Student: The target is an SprT-like domain-containing protein from Spirosoma. What chemical problem does its site pose?

Tutor: It mixes lysines and arginines with hydrophobic side chains, exposed backbone and a few glutamates and glutamines. A binder has to cover the greasy parts while giving partners to the polar groups it takes away from water. All the structures and binding changes we discuss are computed, not measured.

Student: The target sequence is: MPKLIEKSRRFIIELTPYNRQLYVSIAESDQRFKDGLLRFMDESLVEEWVELIGPQLPYQDGRTAAIRGSGIVLRLREFPTHNKHLSVIAHEVFHVVEFLFHSINLPHNAEISSEAWAYMVAYVHHEIYQQIWPPKE

The starting minibinder, 89 residues long, is: MSKFEEAVKALVKAFFDAVKRAKKAFEEYGKRKASRKANAIYDEMVDRLEEELEKYADKVDERERETALTFAKQLAEKYLDEVDEISSR

Backbone model:
Amino acid sequence: MPKLIEKSRRFIIELTPYNRQLYVSIAESDQRFKDGLLRFMDESLVEEWVELIGPQLPYQDGRTAAIRGSGIVLRLREFPTHNKHLSVIAHEVFHVVEFLFHSINLPHNAEISSEAWAYMVAYVHHEIYQQIWPPKE
Amino acid sequence: MSKFEEAVKALVKAFFDAVKRAKKAFEEYGKRKASRKANAIYDEMVDRLEEELEKYADKVDERERETALTFAKQLAEKYLDEVDEISSR
């Protein structure tokens, strides 16, 4: 049957143990994205996030950005339903971990940090999938 | 009561049932687990809203169907706003 109501998501992932947060917004209008951010961060920063991520989303399947001192934001244009959306998520999750480790000066280096990178990529994927496809009650 | 009024009442009931379940989840669980449960409840509520719209689709006129659909979409968005308010406490 055709879908009449498009689903969306908004949630925060704690990036443990680094004391950083990832804000995730999926399939939300620019206005709802802004409204969601206003509940979680200072109004002065929300306009900066909206300017950074909002105008580009209609032309991109996903977007990840970081604002110094405030956190990391991941936006997806569409609710994930097919394999192509998993590829978009993988692309964006790499950027999330890249921003996270940059913020703590941990370079991506096979001899120094590869296991920390591998762990965080897997962790972030797991947390996102738990919110997108939560177990039924 | 008209068929349109019946449809609107059914949509509102689906919304309030979902909000009540979400509040209970945040009372019983930590924020992380309650957030996942609230998203599962959202998905079930959206399915229920669509079921009610389909149930009444041939019992109301075209304007009434469009109004009910618009209202159902507003309820789905309102649910997410309610969850944000609950989780911020």

How do they meet?

Tutor: Binder helix 2 runs along target L4 to R9 and also reaches target E127 to E137. Helix 3 presents acidic side chains to target R10, R32 and R39. Each variant is made from the best design so far, the reference, and compared with it. Substitutions are always in the binder.

Student: What does D84T do?

Tutor: Predicted binding is improved, and this becomes the reference. In helix 3, aspartate forms salt bridges with target R10 and R39. Threonine hydrogen-bonds to R10, still rests against R39 and adds contact with target F40. Its methyl group probably suits that aromatic neighbour better than a carboxylate does.

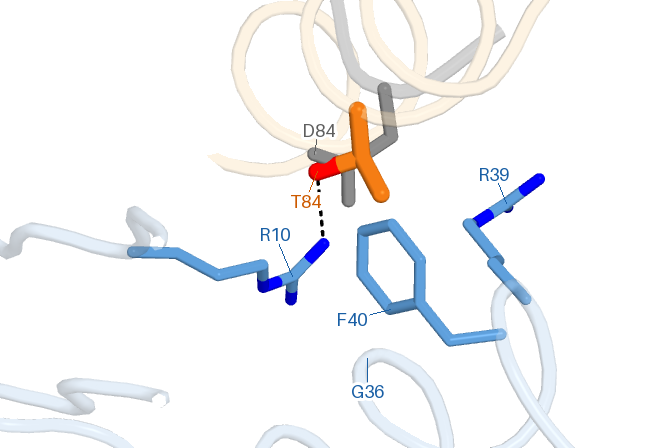
D84T beside target R10, R39 and F40, with the old side chain gray, the new one orange and target residues blue. These views use one predicted model apiece and draw its polar contacts as dashes; the text follows the consensus of the predictions, so the two can differ.

Student: And L80Q?

Tutor: It is predicted to be tolerated, without gain, so the reference stays. Leucine in helix 3 lies against target S8, whereas glutamine hydrogen-bonds to that residue's backbone. Some contact with target I5 and K7 is lost elsewhere, perhaps offsetting the bond.

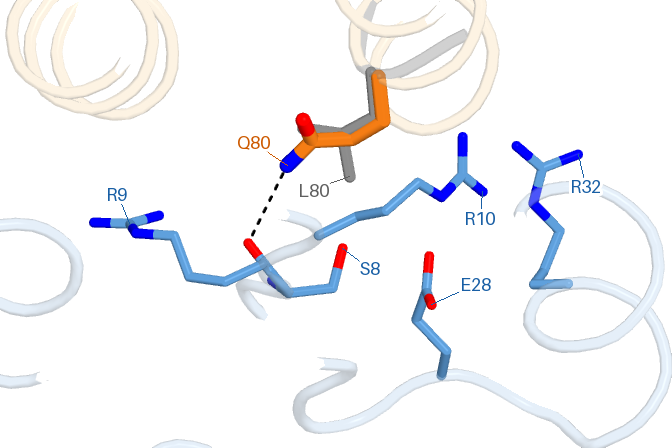
L80Q with target S8, R9 and R10.

Student: What about Y42R+D43E+L69E?

Tutor: This variant is expected to be a much weaker binder and is dropped. In the reference, Y42 bonds to the target S8 backbone, D43 pairs with target K7 and R9, and L69 covers target L4. The variant cannot be placed reliably on the target, and no single substitution can be blamed.

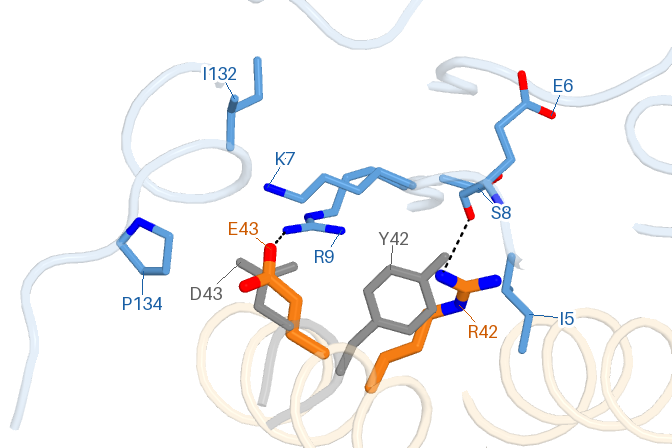
Y42R+D43E near target K7, S8 and R9.

Student: How does R32I+L53Y+E85S fare?

Tutor: Predicted binding is greatly reduced, so the reference stands. The substitutions remove the charges that pair binder R32 with target E127 and binder E85 with target R39, and enlarge a leucine touching target L4. Any of these could matter, and the new arrangement is uncertain.

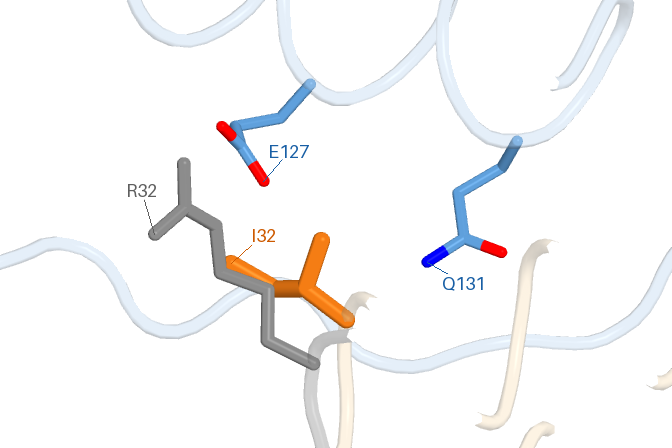
R32I laid onto the earlier design's pose, near target E127 and Q131.

Student: And E54A?

Tutor: Predicted binding is essentially unchanged, and E54 stays. This helix 2 glutamate only grazes target M1, and alanine has no lasting contact, so there seems little to lose.

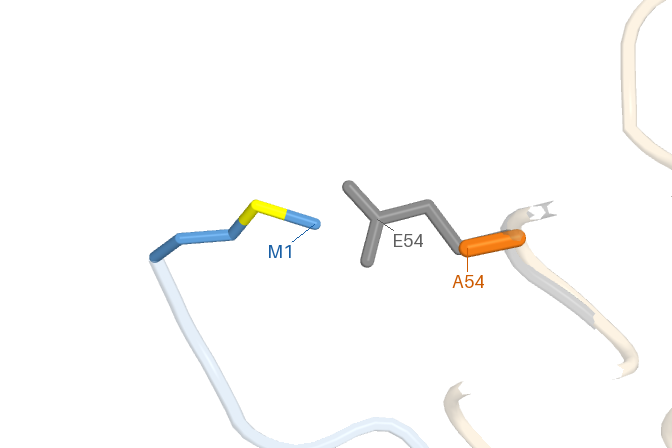
E54A beside target M1.

Student: What happens with Y42F?

Tutor: It is expected to reduce affinity and is not kept. Phenylalanine still lies along target K7 but cannot hydrogen-bond to the target S8 backbone. That suggests the hydroxyl of this helix 2 tyrosine contributes beyond its ring.

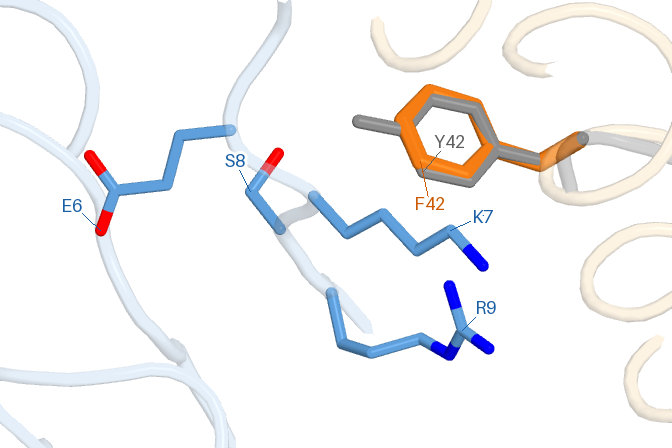
Y42F with target K7 and S8.

Student: What of N39P?

Tutor: It is predicted to be severely damaging and is discarded. Asparagine sits against target R9 and bonds to both the side chain and backbone of target Q131. Proline lacks that amide and probably distorts helix 2, though no dependable complex emerges to show it.

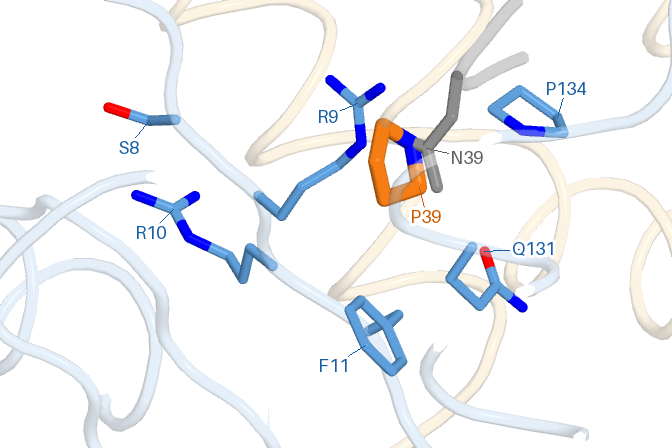
N39P laid onto the earlier design's pose, near target R9 and Q131.

Student: And R36E?

Tutor: This variant is expected to be a stronger binder and becomes the reference. Both side chains reach from helix 2 to touch target Q130, so contacts do not explain the gain. A more negative binder may simply suit a site rich in positive charge.

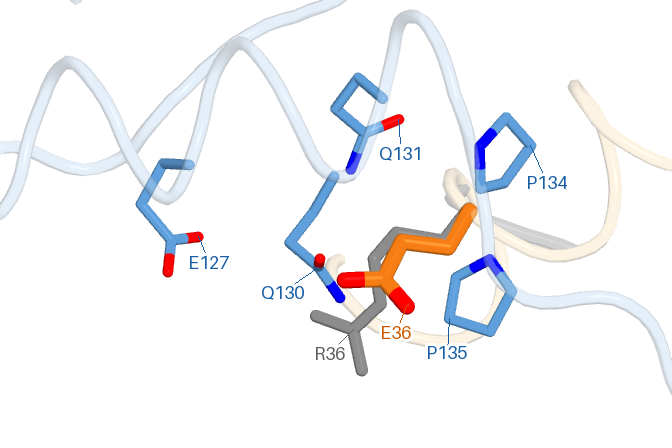
R36E near target E127, Q130 and Q131.

Student: What does E85D do?

Tutor: Predicted binding is sharply reduced, so E85 remains. Glutamate in helix 3 forms a salt bridge with target R39. Aspartate has the same charge but is one methylene shorter, so reach may matter, although the variant has no trustworthy placement to confirm this.

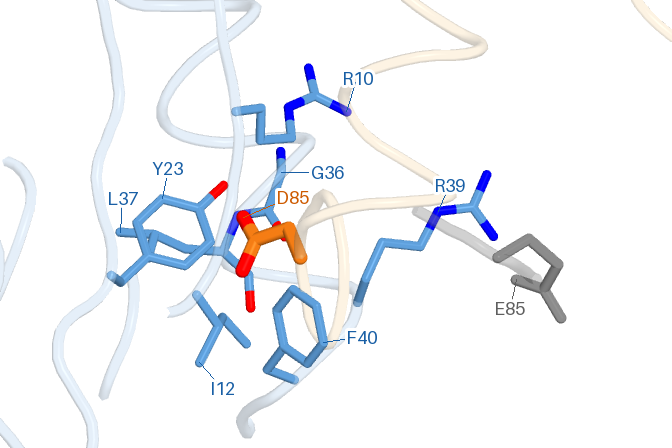
E85D laid onto the earlier design's pose, near target R39 and F40.

Student: How about E36K?

Tutor: It is inferior by the score, and glutamate stays. Lysine keeps the contact with target Q130 and even adds a salt bridge to target E127. Yet both lysine and arginine trail glutamate here, suggesting that overall charge outweighs one local pair.

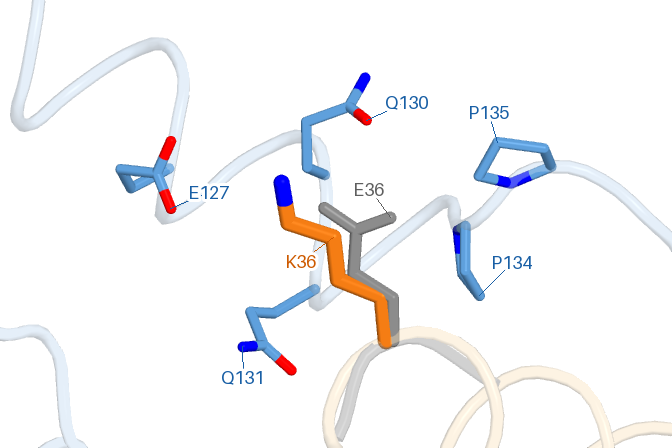
E36K near target E127 and Q130.

Student: And L69Y?

Tutor: Predicted binding is about the same, leaving the reference as it is. Leucine in helix 3 touches target L4, while tyrosine bonds to the L4 backbone and leans on target K3. Meanwhile binder E50 loses its bond to that backbone and binder L53 leaves L4, possibly an even trade.

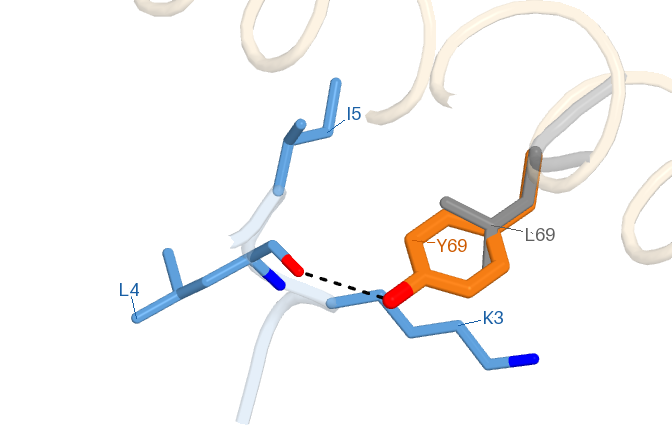
L69Y with target K3, L4 and I5.

Student: What about T84D?

Tutor: The reversal is expected to reduce affinity greatly, so T84 stays. Aspartate forms a salt bridge with target R10, but both it and binder S88 lose contact with target F40. This supports the idea that covering F40 is worth more than an extra charge here.

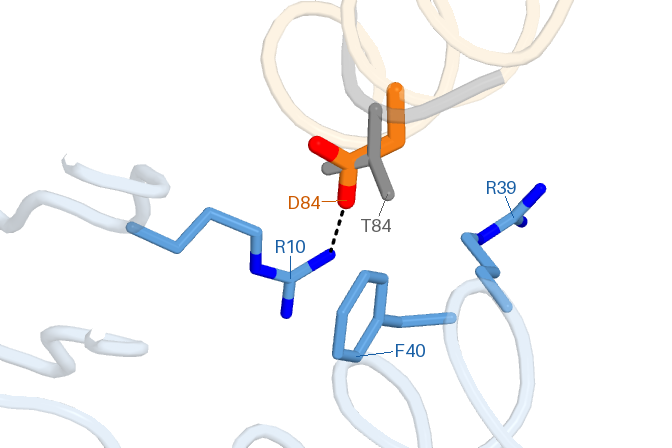
T84D beside target R10, R39 and F40.

Student: And D43Q?

Tutor: It is predicted to be highly damaging and is not kept. This helix 2 aspartate forms salt bridges with target K7 and R9, which neutral glutamine cannot do. The lost charge is a plausible cause, though where the variant sits is unclear.

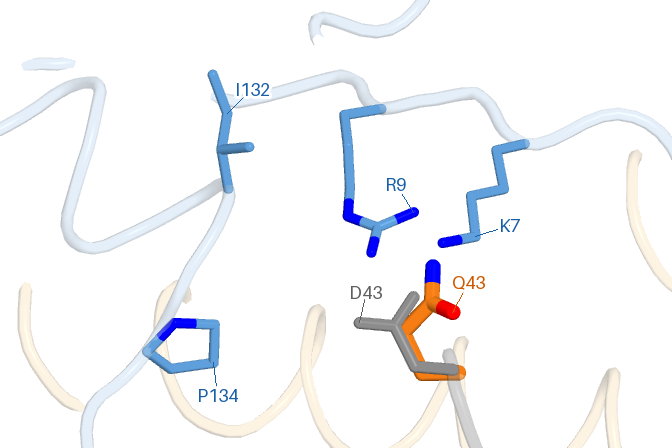
D43Q near target K7 and R9.

Student: How does S35G+K37Q+E54K compare?

Tutor: It is far inferior by the score and is set aside. Along helix 2, glycine loses serine's hydrogen bond to target Q131, glutamine loses lysine's salt bridge to target E137, and binder K54 finds no steady partner. Glycine may also loosen the helix, but these effects cannot be separated.

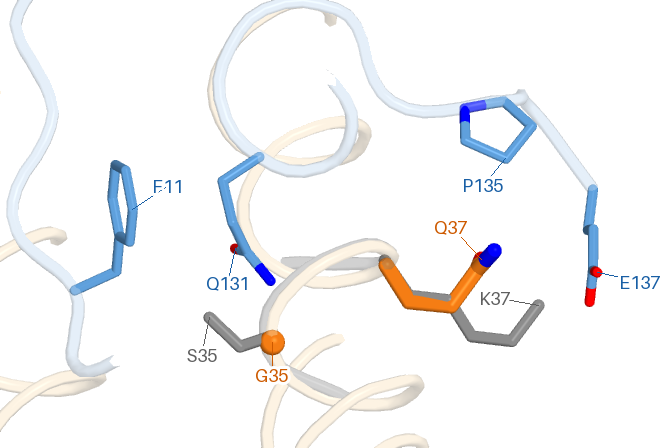
S35G+K37Q near target Q131 and E137.

Student: What about E50N+L69Y+L80Q?

Tutor: The combination is expected to enhance affinity and becomes the reference. In helix 2, asparagine keeps glutamate's bond to the target I5 backbone but gives up the one to target L4 and a salt bridge with target K3. Tyrosine spreads over target K3, L4 and I5, where leucine touches only L4, and glutamine hydrogen-bonds to target S8. Neither L69Y nor L80Q helps alone, so the substitutions may cooperate, but E50N is never tried separately.

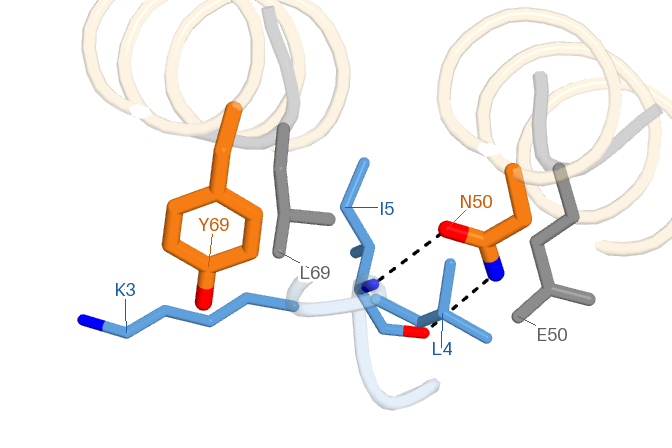
E50N+L69Y with target K3, L4 and I5.

Student: And L49I?

Tutor: Predicted binding is essentially unchanged, so leucine stays in helix 2. Isoleucine only brushes target I5, which leucine rests against, but binder A72 and K73 gain contact with I5 and may compensate.

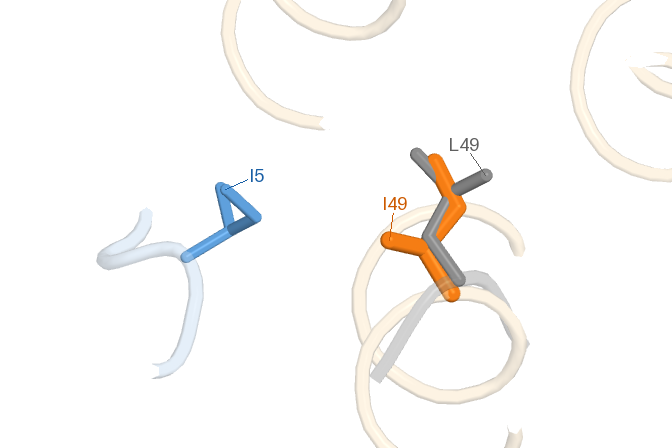
L49I beside target I5.

Student: How does N39D+A57G+A72L fare?

Tutor: It is expected to be a far weaker binder and is dropped. Aspartate gains a salt bridge with target R9 but loses asparagine's bonds to target Q131. Glycine gives up alanine's contact with target P2, and leucine, like the alanine it replaces, hardly reaches target I5. The Q131 bonds may matter, but the blame cannot be assigned.

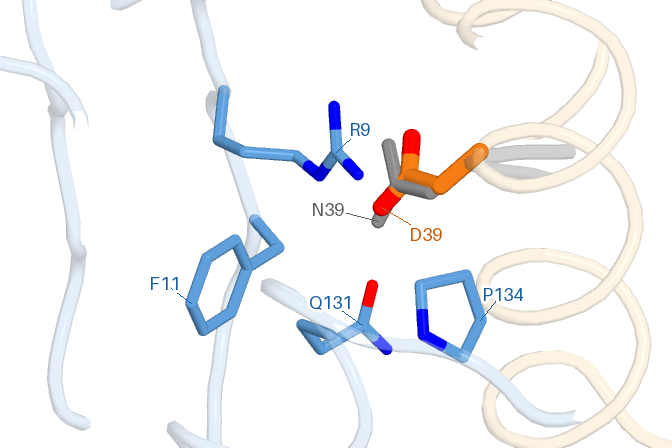
N39D near target R9 and Q131.

Student: What does E77R do?

Tutor: Predicted binding is reduced, and glutamate stays. Either residue lies against target R32 from helix 3 and keeps a backbone hydrogen bond with it, but arginine brings a like charge close, which probably repels.

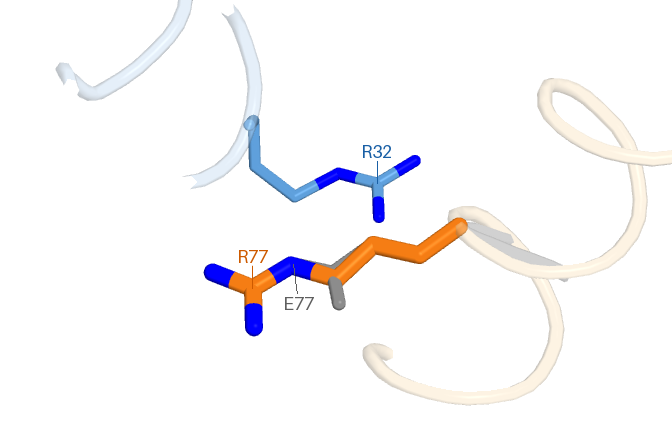
E77R beside target R32.

Student: Which design is best overall?

Tutor: The one carrying R36E+E50N+L69Y+L80Q+D84T. It is expected to be a much stronger binder than the start, and its interface is modelled with confidence. Its sequence is: MSKFEEAVKALVKAFFDAVKRAKKAFEEYGKRKASEKANAIYDEMVDRLNEELEKYADKVDERERETAYTFAKQLAEKYQDEVTEISSR

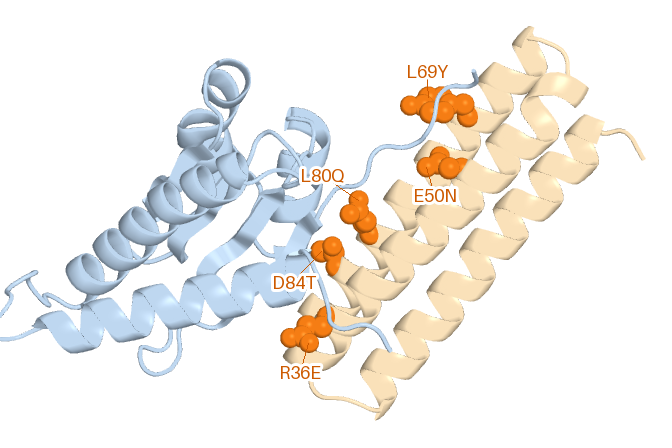
The whole final complex, with the target pale blue, the binder pale orange and side chains that differ from the start as orange spheres.

Student: So what does this target want from a binder?

Tutor: On helix 2, the predictions favor an amide at 39 for target Q131, a tyrosine hydroxyl at 42 for target S8, aspartate at 43 by target K7 and R9, and glutamate at 36. On helix 3, they favor threonine at 84 against target R10 and F40, and glutamates at 77 and 85 facing target R32 and R39. Binder N50, Y69 and Q80 are favored as a set along target K3 to S8, while 49 and 54 allow some variation. The predictions argue against positive charge at 36 or 77, proline at 39, phenylalanine at 42, glutamine at 43, and aspartate at 84 or 85.